# Reading side-chain changes in an antibody Fv against LasR

The surface this antibody covers on the transcriptional activator LasR is mostly helical, with short connecting loops. It mixes exposed aromatic and aliphatic side chains with glutamines and glutamates.

Target sequence: MNAVTPPKDAPGNDHPIYLTPRERQVLLWCAYGKTSWEIGQILGCKEVTVNFHVGNILSKFAVSTRVMAVIKAIRYGMLQDQ

Starting Fv: VH: QVQLQESGPGLVKPSETLSLTCTVSGGSISSVSYNWGWIRQPPGKGLEWIGSITPFGSTVYNPSLKSRVTISVDTSKNQFSLKMNSMTAADTAVYYCARIVFIFNYGPRRTASAYFDYWGQGTLVTVSS VL: QSALTQPPSVSGAPGQRVAISCTGSSANLRADPIFHWYQQLPRTAPKLLIYGNDKRASGVPDRFSGSQSGTSASLVITGLQPEDEADYFCQSYLDSTTPGVFGTGTKVTVL

Predicted starting complex, target first:
């Protein structure tokens, strides 16, 4: 529905990073320092489901930690609390 | 300061669909910090949670009502809405919208809760022919 | 059936102390539950009074206090005032699919 389009000007790799609406929700909460369990409570899903989305996010950003994914997302202007 | 206001018809015929809207002012419904919920109170009775929605449209419903409830969000209008099908006299109640805040404690075991920090004034919905 | 149990009513004279119990069970709460309280003045919406077991919402006088023990909670009003005459609801949380477990409500009457 209201999917966020990645910035066209993303540096480095020529392929844009596309997050699903659920992945964007999860990453935003990661940026607020929430654990996967807390995110699950807020979103109404299981912790393992949140961890599945985190894994997909890490893969899409080509990073090994959620902190690094958050940093990249901020640099690309993809992560706004709006 | 954040304010919530319910709007919609006060009278619904049996078997028809209730449609209510909650308008949020003094704050953004798009903020990831909060979820948004509907609660009802039959006259002279207690409070019953109906369901909730995240700013991104993920919903959670009271299992006893789930088959006939839909909650939606319109971030462009700063609104969220309730539809409830197949209304009966038992559904006559004051309907409230509210903002939801989560709280987490870490002790010997982790514990979660949620509370409703701001409420609308409520709107009476009567189901009558 | 999954509601938290509260006494239907309590009463006290101005200046007195009243306490409202809120009793849950393992059927409607997990261990170490976190309780919240709402005040509902006549013909008005509920208003958050206590959250996180014992924290007062903004503007709530310190004569209101909350506590939790096991699957139960208590709201205490000291120095009862005529404006405290209202319905009081406890509320807690079972899981992500049942975040609104409300109490049956208690009417406080100021004599």
């Amino acid at each position: 529905m209201n999917a966020v389009t990645p910035p066209k000007d993303a540096p480095g790799n020529d392929h844009p990073i596309y997050l699903t609406p659920r992945e964007r929700q999860v990453l935003l909460w990661c940026a607020y320092g929430k654990t996967s369990w807390e995110i699950g409570q807020i979103l109404g899903c299981k912790e393992v489901t949140v961890n599945f989305h985190v894994g997909n996010i890490l893969s899409k950003f080509a990073v090994s930690t959620r902190v690094m994914a958050v940093i990249k997302a901020i640099r690309y202007g993809m992560l706004q609390d709006q | 300061q954040v304010q919530l206001q319910e709007s919609g018809p006060g009278l619904v015929k049996p078997s028809e669909t209730l449609s209510l809207t909650c308008t949020v002012s003094g704050g953004s419904i798009s903020s990831v910090s909060y979820n948004w919920g509907w609660i009802r109170q039959p006259p002279g009775k207690g409070l019953e949670w109906i369901g909730s929605i995240t700013p991104f449209g993920s919903t959670v419903y009271n299992p006893s009502l789930k088959s006939r409830v839909t909650i939606s969000v319109d971030t462009s209008k700063n609104q969220f809405s309730l539809k409830m099908n197949s209304m009966t006299a038992a559904d006559t109640a004051v309907y409230y919208c509210a903002r939801i805040v989560f709280i987490f404690n870490y002790g010997p075991r982790r514990t979660a809760s949620a509370y409703f920090d701001y409420w609308g004034q409520g709107t009476l919905v009567t189901v009558s022919s | 059936q999954s509601a938290l149990t509260q006494p239907p009513s309590v009463s006290g004279a101005p200046g007195q102390r009243v306490a409202i119990s809120c009793t849950g069970s393992s059927a409607n709460l997990r261990a170490d539950p976190i309780f919240h309280w709402y005040q509902q003045l006549p013909r008005t919406a509920p208003k958050l009074l206590i959250y996180g077991n014992d924290k007062r919402a903004s503007g709530v006088p310190d004569r209101f206090s909350g506590s939790q023990s096991g699957t139960s909670a208590s709201l205490v009003i000291t120095g009862l005032q005529p404006e405290d005459e209202a319905d009081y609801f406890c509320q807690s949380y079972l899981d992500s699919t049942t975040p609104g477990v409300f109490g049956t409500g208690t009417k406080v009457t100021v004599l």

Residues marked HC (heavy chain) or LC (light chain) belong to the antibody, and all others are LasR's. Numbering is sequential along each chain. Every structure and binding outcome here is a computed prediction, unconfirmed by measurement. Each mutant is made from the best design so far, the reference, and compared with it.

## 1. HC Phe102→Gln/Arg110→Lys

This mutant is predicted to bind about as strongly as the starting design, which stays the reference. Both changes are in CDR-H3. HC Gln102 keeps the ring's contact with Ile42 and hydrogen-bonds to the Gln41 backbone. HC Lys110 still lies against Trp37 but loses the salt bridge to Glu47. Gains and losses may simply cancel.

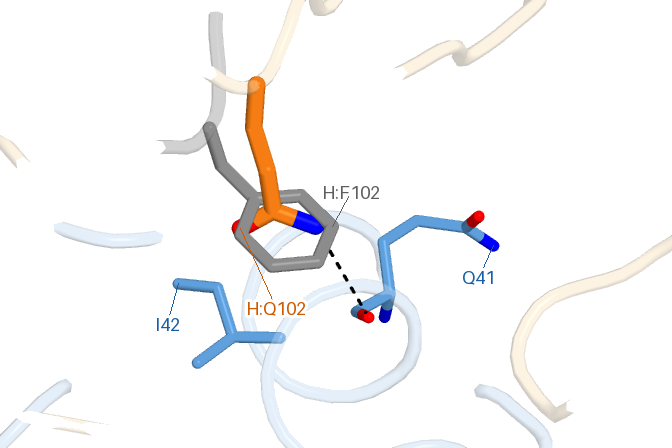
HC Phe102→Gln beside LasR Gln41 and Ile42, with the old side chain gray, the new one orange and target residues blue. Only one of the repeated predictions is pictured each time, with dashes for its possible hydrogen bonds; the text counts only contacts that most of the models share.

## 2. HC Phe102→His/Phe104→Asn

This one is a drop, with far worse predicted binding. The original rings together cover Trp37, Glu38, Gln41 and Ile42. The mutant cannot be placed reliably, so its contacts are unknown, but I suspect two smaller, polar residues offer too little hydrophobic surface.

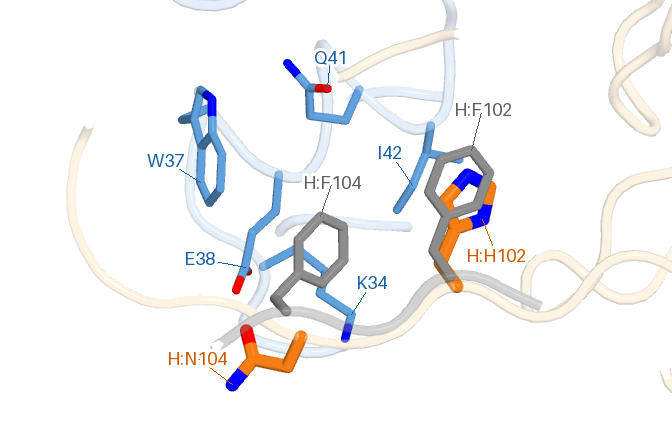
HC Phe102→His/Phe104→Asn laid onto the reference pose, near Trp37, Glu38, Gln41 and Ile42.

## 3. HC Thr54→Ala, LC Thr97→Gly

With this pair, predicted binding improves, and it becomes the reference. Neither position makes much contact before or after, but their neighbors gain. HC Ser58 in CDR-H2 now rests against Leu43 and hydrogen-bonds to its backbone, while the LC Ser96 backbone in CDR-L3 bonds to Gln41. Trimming side chains may let these loops settle closer.

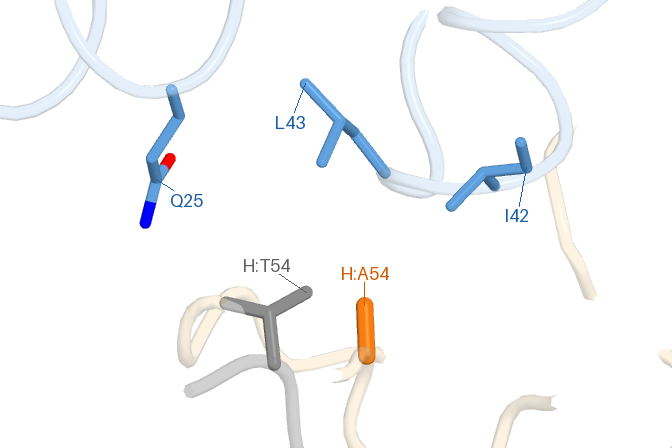
HC Thr54→Ala with Gln25, Ile42 and Leu43.

## 4. HC Phe104→Trp/Arg110→Lys, LC Tyr93→Asn

Compared with the reference, this mutant is predicted to reduce affinity. HC Trp104 keeps the old ring's contacts and adds Ile42. However, HC Lys110 misses Glu47, and the short LC Asn93 gives up the tyrosine's packing and hydrogen bond with Gln41. The contacts just gained by HC Ser58 and LC Ser96 also go, so I wouldn't single out the tryptophan.

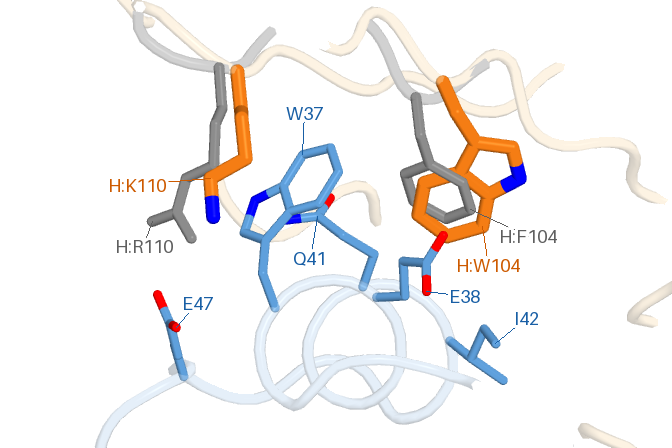
HC Phe104→Trp/Arg110→Lys with Trp37, Glu38, Gln41, Ile42 and Glu47.

## 5. HC Tyr106→Arg, LC Gly97→Asn

My read here is a loss in predicted affinity. In CDR-H3, the tyrosine touches Trp37 and hydrogen-bonds to Glu38, whereas HC Arg106 forms a salt bridge with Glu38 and bonds to the Gly33 backbone. That looks sensible locally, but LC Asn97 loses a light touch on the target and the pose shifts. HC Pro55 and HC Phe56 leave Trp29, and the latter also leaves Leu28, which may outweigh the new bonds.

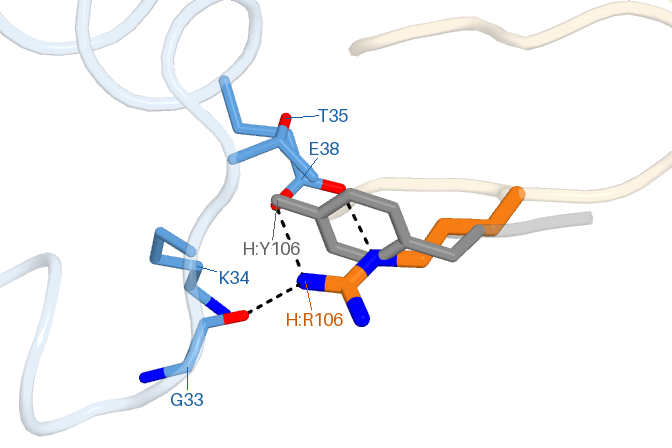
HC Tyr106→Arg with Gly33 and Glu38, the old binder laid onto the new pose.

## 6. HC Pro55→Tyr/Ser58→Asn

Introduced into the reference, these CDR-H2 changes produce a predicted loss in binding. HC Tyr55 trades the proline's contact with Trp29 for a hydrogen bond to Asp81. HC Asn58 touches Gln25 and Leu43 but lacks the serine's bonds to Arg22 and the Leu43 backbone. Replacing proline may also loosen the loop.

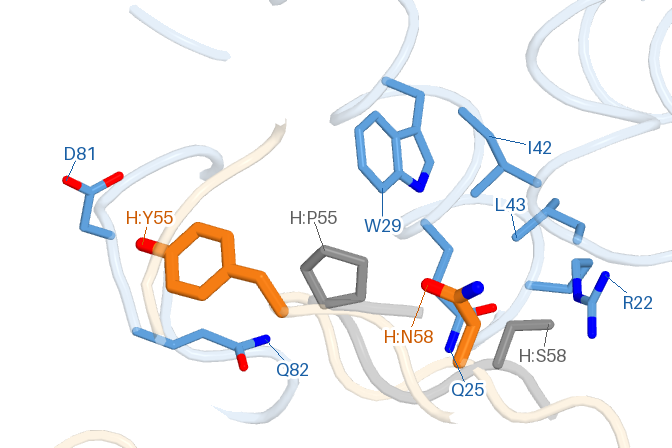
HC Pro55→Tyr/Ser58→Asn with Arg22, Gln25, Trp29, Leu43 and Asp81.

## 7. HC Arg110→Lys, LC Gly97→Ser

This mutant is predicted to bind less strongly. Here HC Lys110 keeps both Trp37 and the Glu47 salt bridge. LC Ser97 loses the glycine's faint contacts, and LC Ser96 moves its hydrogen bonding from Gln41 to the Cys45 backbone. These small differences don't clearly explain the loss.

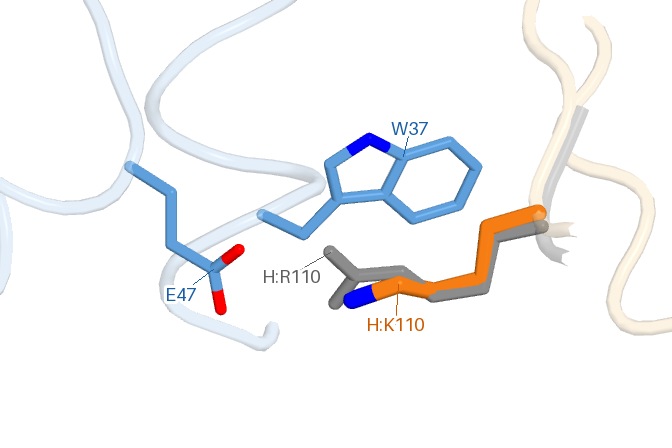
HC Arg110→Lys with Trp37 and Glu47.

## 8. HC Phe56→Val/Ser58→Thr, LC Tyr93→Gln

Drop this one too, as predicted binding is worse. HC Phe56 spans Leu28, Trp29 and Tyr32, while valine reaches only Gln25. HC Thr58 bonds to Gln25 in place of Arg22 and the Leu43 backbone, and LC Gln93 lets go of Gln41. Losing both aromatic side chains is a plausible cause.

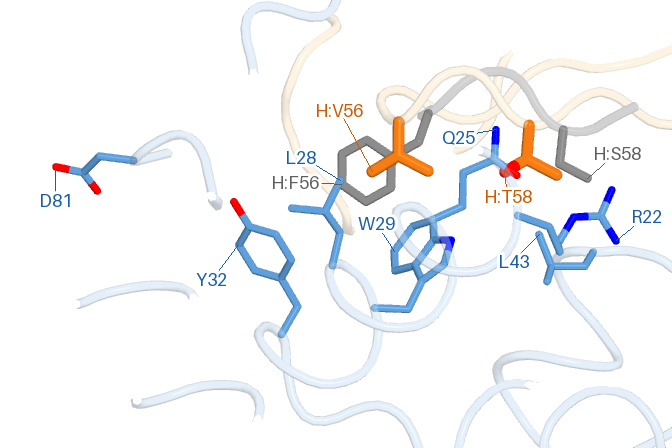
HC Phe56→Val/Ser58→Thr with Gln25, Leu28, Trp29, Tyr32 and Leu43.

## 9. HC Gly57→Lys, LC Asp95→Pro

On this pair, predicted binding improves, giving a new reference. HC Lys57 only brushes Gln25, as the glycine does. LC Pro95 gives up the aspartate's hydrogen bond to Gln41, and HC Asn35 and HC Ser58 lose theirs as well. The contacts don't account for the gain, though a stiffer CDR-L3 or a more positive net charge might.

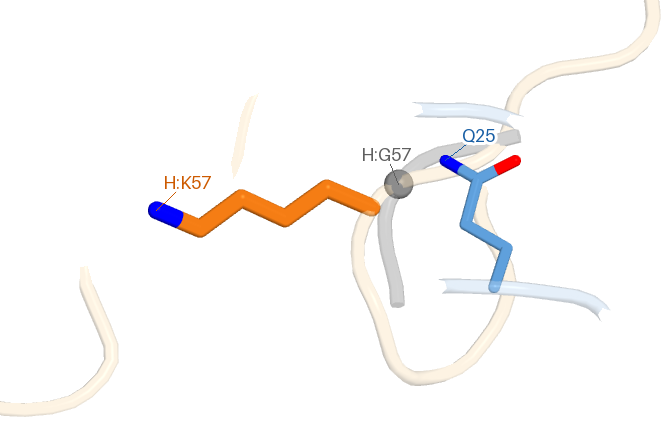
HC Gly57→Lys beside Gln25.

## 10. HC Phe102→Glu/Arg110→Gln

Against the reference, this mutant is predicted to reduce affinity sharply. HC Glu102 keeps Ile42 but loses Gln41, neutral HC Gln110 keeps Trp37 but has no salt bridge, and LC Tyr93 loses its hydrogen bond to Gln41. Both changes make CDR-H3 more negative, which probably suits a surface bearing Glu38 and Glu47 poorly.

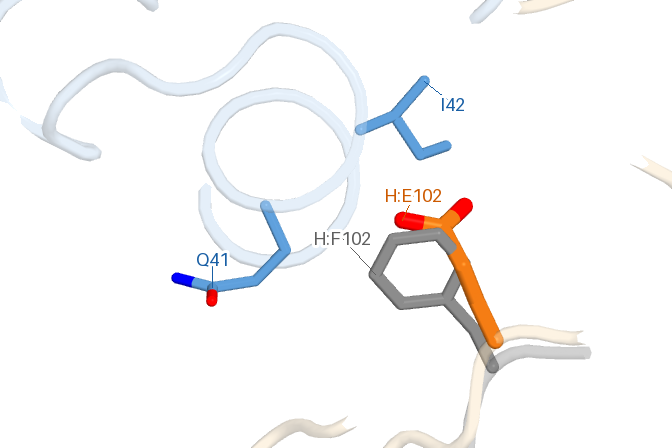
HC Phe102→Glu with Gln41 and Ile42.

## 11. HC Asn35→Lys/Arg110→Ser

I read this as a loss in modelled affinity. In CDR-H1, HC Lys35 turns a glancing contact into a hydrogen bond with the Ile42 backbone. HC Ser110 still touches Trp37 but, being short and uncharged, cannot pair with Glu47. The new bond apparently fails to compensate.

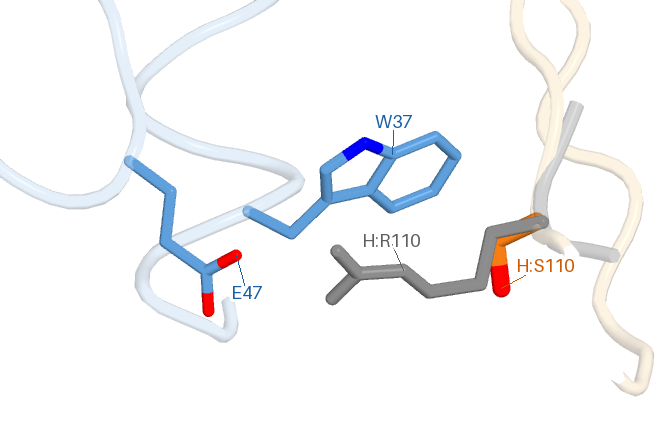
HC Arg110→Ser with Trp37 and Glu47.

## 12. HC Lys57→Phe/Phe104→Thr

Put into the reference, these changes produce a large predicted loss in binding. HC position 57 stays marginal beside Gln25. HC Thr104 retains Trp37 but loses the ring's contacts with Glu38 and Gln41. Since asparagine here also belongs to a poor mutant, I infer that the site needs a broad side chain.

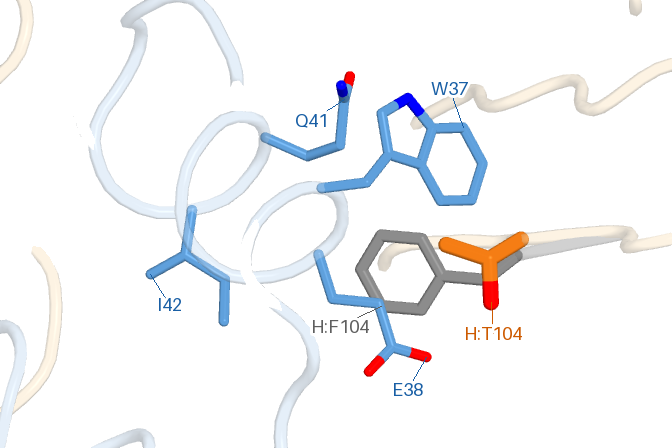
HC Phe104→Thr with Trp37, Glu38, Gln41 and Ile42.

## 13. HC Phe56→Leu/Ser58→Leu

This mutant is expected to bind much less strongly. HC Leu56 touches Gln25 and Leu28 but loses Trp29, Tyr32 and the backbone hydrogen bond to Gln25. HC Leu58 makes fuller contact with Gln25 and Leu43 than serine does. As with valine, hydrophobicity alone seems no substitute for a flat ring at HC position 56.

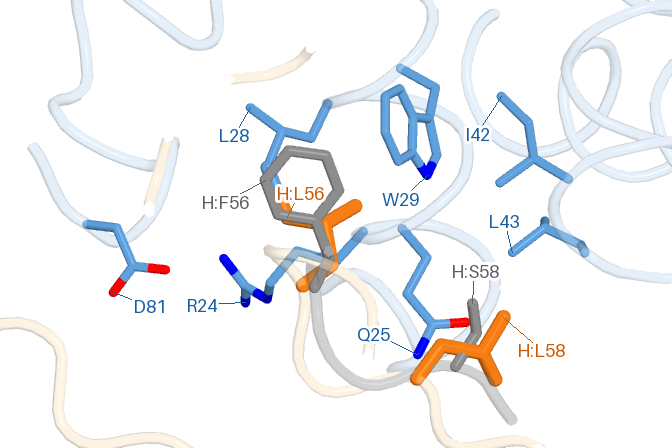
HC Phe56→Leu/Ser58→Leu with Gln25, Leu28, Trp29 and Leu43.

## 14. HC Val32→Ser/Asn105→Arg/Arg110→Pro

This is a drop, predicted to bind far worse. HC Ser32 in CDR-H1 still meets Trp29 and Tyr32, but offers them a more polar surface than valine. HC position 105 only skims Trp37 either way. HC Pro110 keeps Trp37, forfeits Glu47 and may constrain the loop awkwardly.

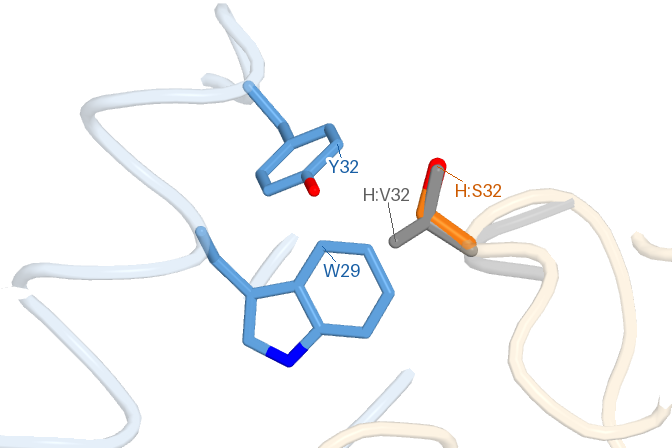
HC Val32→Ser with Trp29 and Tyr32.

## 15. HC Asn35→Gln/Tyr106→Arg, LC Asn28→Tyr

For this trio, predicted binding improves, and it becomes the reference. HC position 35 stays at the fringe of Ile42, and LC position 28 in CDR-L1 stays clear of the target. HC Arg106 gives up Trp37 but lies along Glu38, upgrades that hydrogen bond to a salt bridge and bonds to the Gly33 backbone. HC Phe104 gains Ile42.

Unlike in mutant 5, the arginine arrives with LC Gly97 intact and the Trp29 contacts preserved. It is the likeliest contributor, although no mutant isolates it.

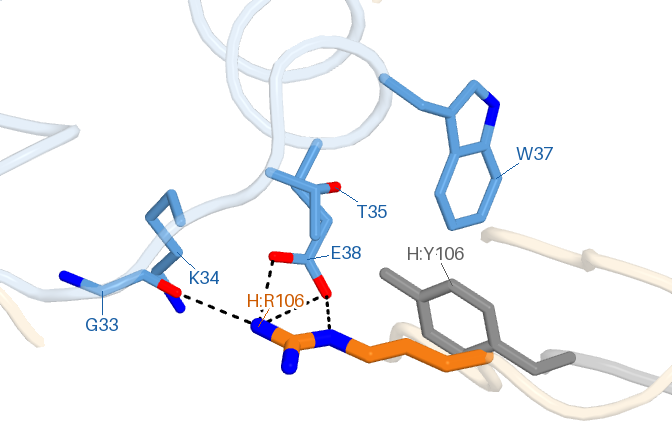
HC Tyr106→Arg with Gly33, Trp37 and Glu38.

## 16. HC Thr59→Arg/Thr111→Ile

Relative to the reference, this mutant is predicted to reduce affinity greatly. Before and after, HC position 59 only grazes Leu43 and HC position 111 only grazes Trp37. The contacts offer no explanation, though the threonines may help shape their loops.

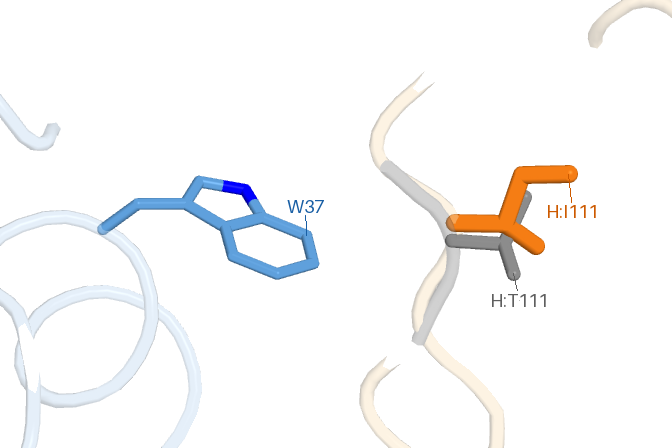
HC Thr111→Ile beside Trp37.

## 17. HC Ser58→Asn, LC Gly97→Ala

My read is that predicted affinity falls a long way. HC Asn58 actually adds hydrogen bonds to Arg22 and the Ile42 backbone and rests against Leu43, while LC Ala97 keeps the glycine's faint contacts. None of that explains the loss, but larger residues at either position may strain the loops.

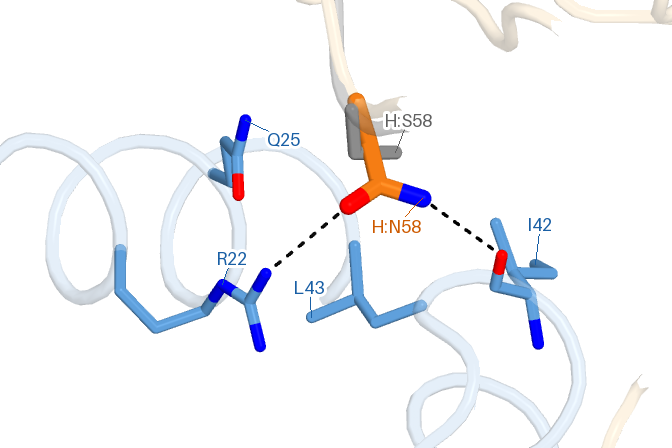
HC Ser58→Asn with Arg22, Ile42 and Leu43.

## 18. HC Ser33→Arg, LC Ile34→Glu/Ser96→Asp

Added to the reference, these changes produce no net change in predicted binding, so they aren't carried forward. The first two positions remain off the target. LC Asp96 bonds to Gln41 through its backbone, and CDR-H2 gains contacts with Gln25, Trp29 and Leu43. HC Ala112 loses Gln41, perhaps offsetting them.

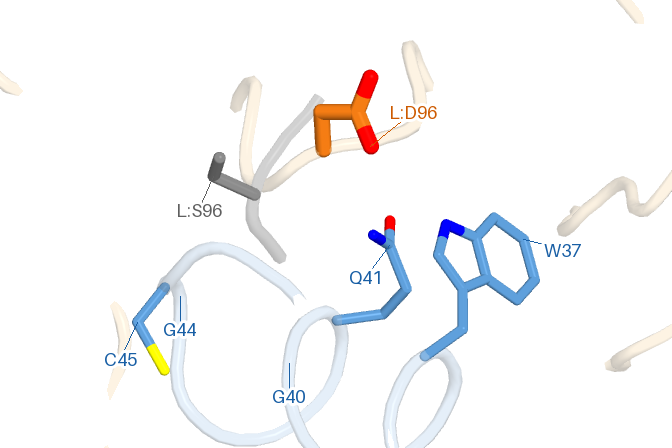
LC Ser96→Asp with Gln41, Gly44 and Cys45.

## The best design

Mutant 15 is the best overall, with a confidently modelled interface and far better predicted binding than the start. It carries HC Asn35→Gln/Thr54→Ala/Gly57→Lys/Tyr106→Arg and LC Asn28→Tyr/Asp95→Pro/Thr97→Gly.

Final Fv: VH: QVQLQESGPGLVKPSETLSLTCTVSGGSISSVSYQWGWIRQPPGKGLEWIGSIAPFKSTVYNPSLKSRVTISVDTSKNQFSLKMNSMTAADTAVYYCARIVFIFNRGPRRTASAYFDYWGQGTLVTVSS VL: QSALTQPPSVSGAPGQRVAISCTGSSAYLRADPIFHWYQQLPRTAPKLLIYGNDKRASGVPDRFSGSQSGTSASLVITGLQPEDEADYFCQSYLPSGTPGVFGTGTKVTVL

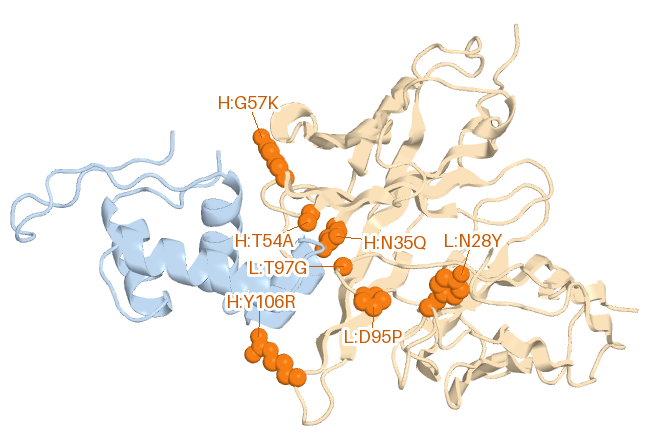
The final complex, with LasR pale blue, the Fv pale orange and side chains that differ from the start as orange spheres.

## What LasR wants from a binder

Changes always come in groups here, so these preferences are inferences. The predictions favor hydrophobic cover in two places. HC Phe56, with HC Val32 and HC Pro55 alongside, covers the patch of Leu28, Trp29 and Tyr32. HC Phe104 spans Trp37, Glu38, Gln41 and Ile42, while HC Phe102, HC Ala112 and the hydrogen-bonding LC Tyr93 surround Gln41. HC position 102 can also accommodate glutamine.

They also favor long, positive side chains facing the glutamates: HC Arg106 at Glu38 and HC Arg110 at Glu47, where lysine pairs less reliably. Small residues do best at HC positions 54 and 58 and LC position 97.

Avoid shrinking the rings at HC positions 56 and 104 or LC position 93, making CDR-H3 more negative, or assuming that peripheral positions are free to change. Extra hydrogen bonds alone are a poor guide to predicted affinity on this surface.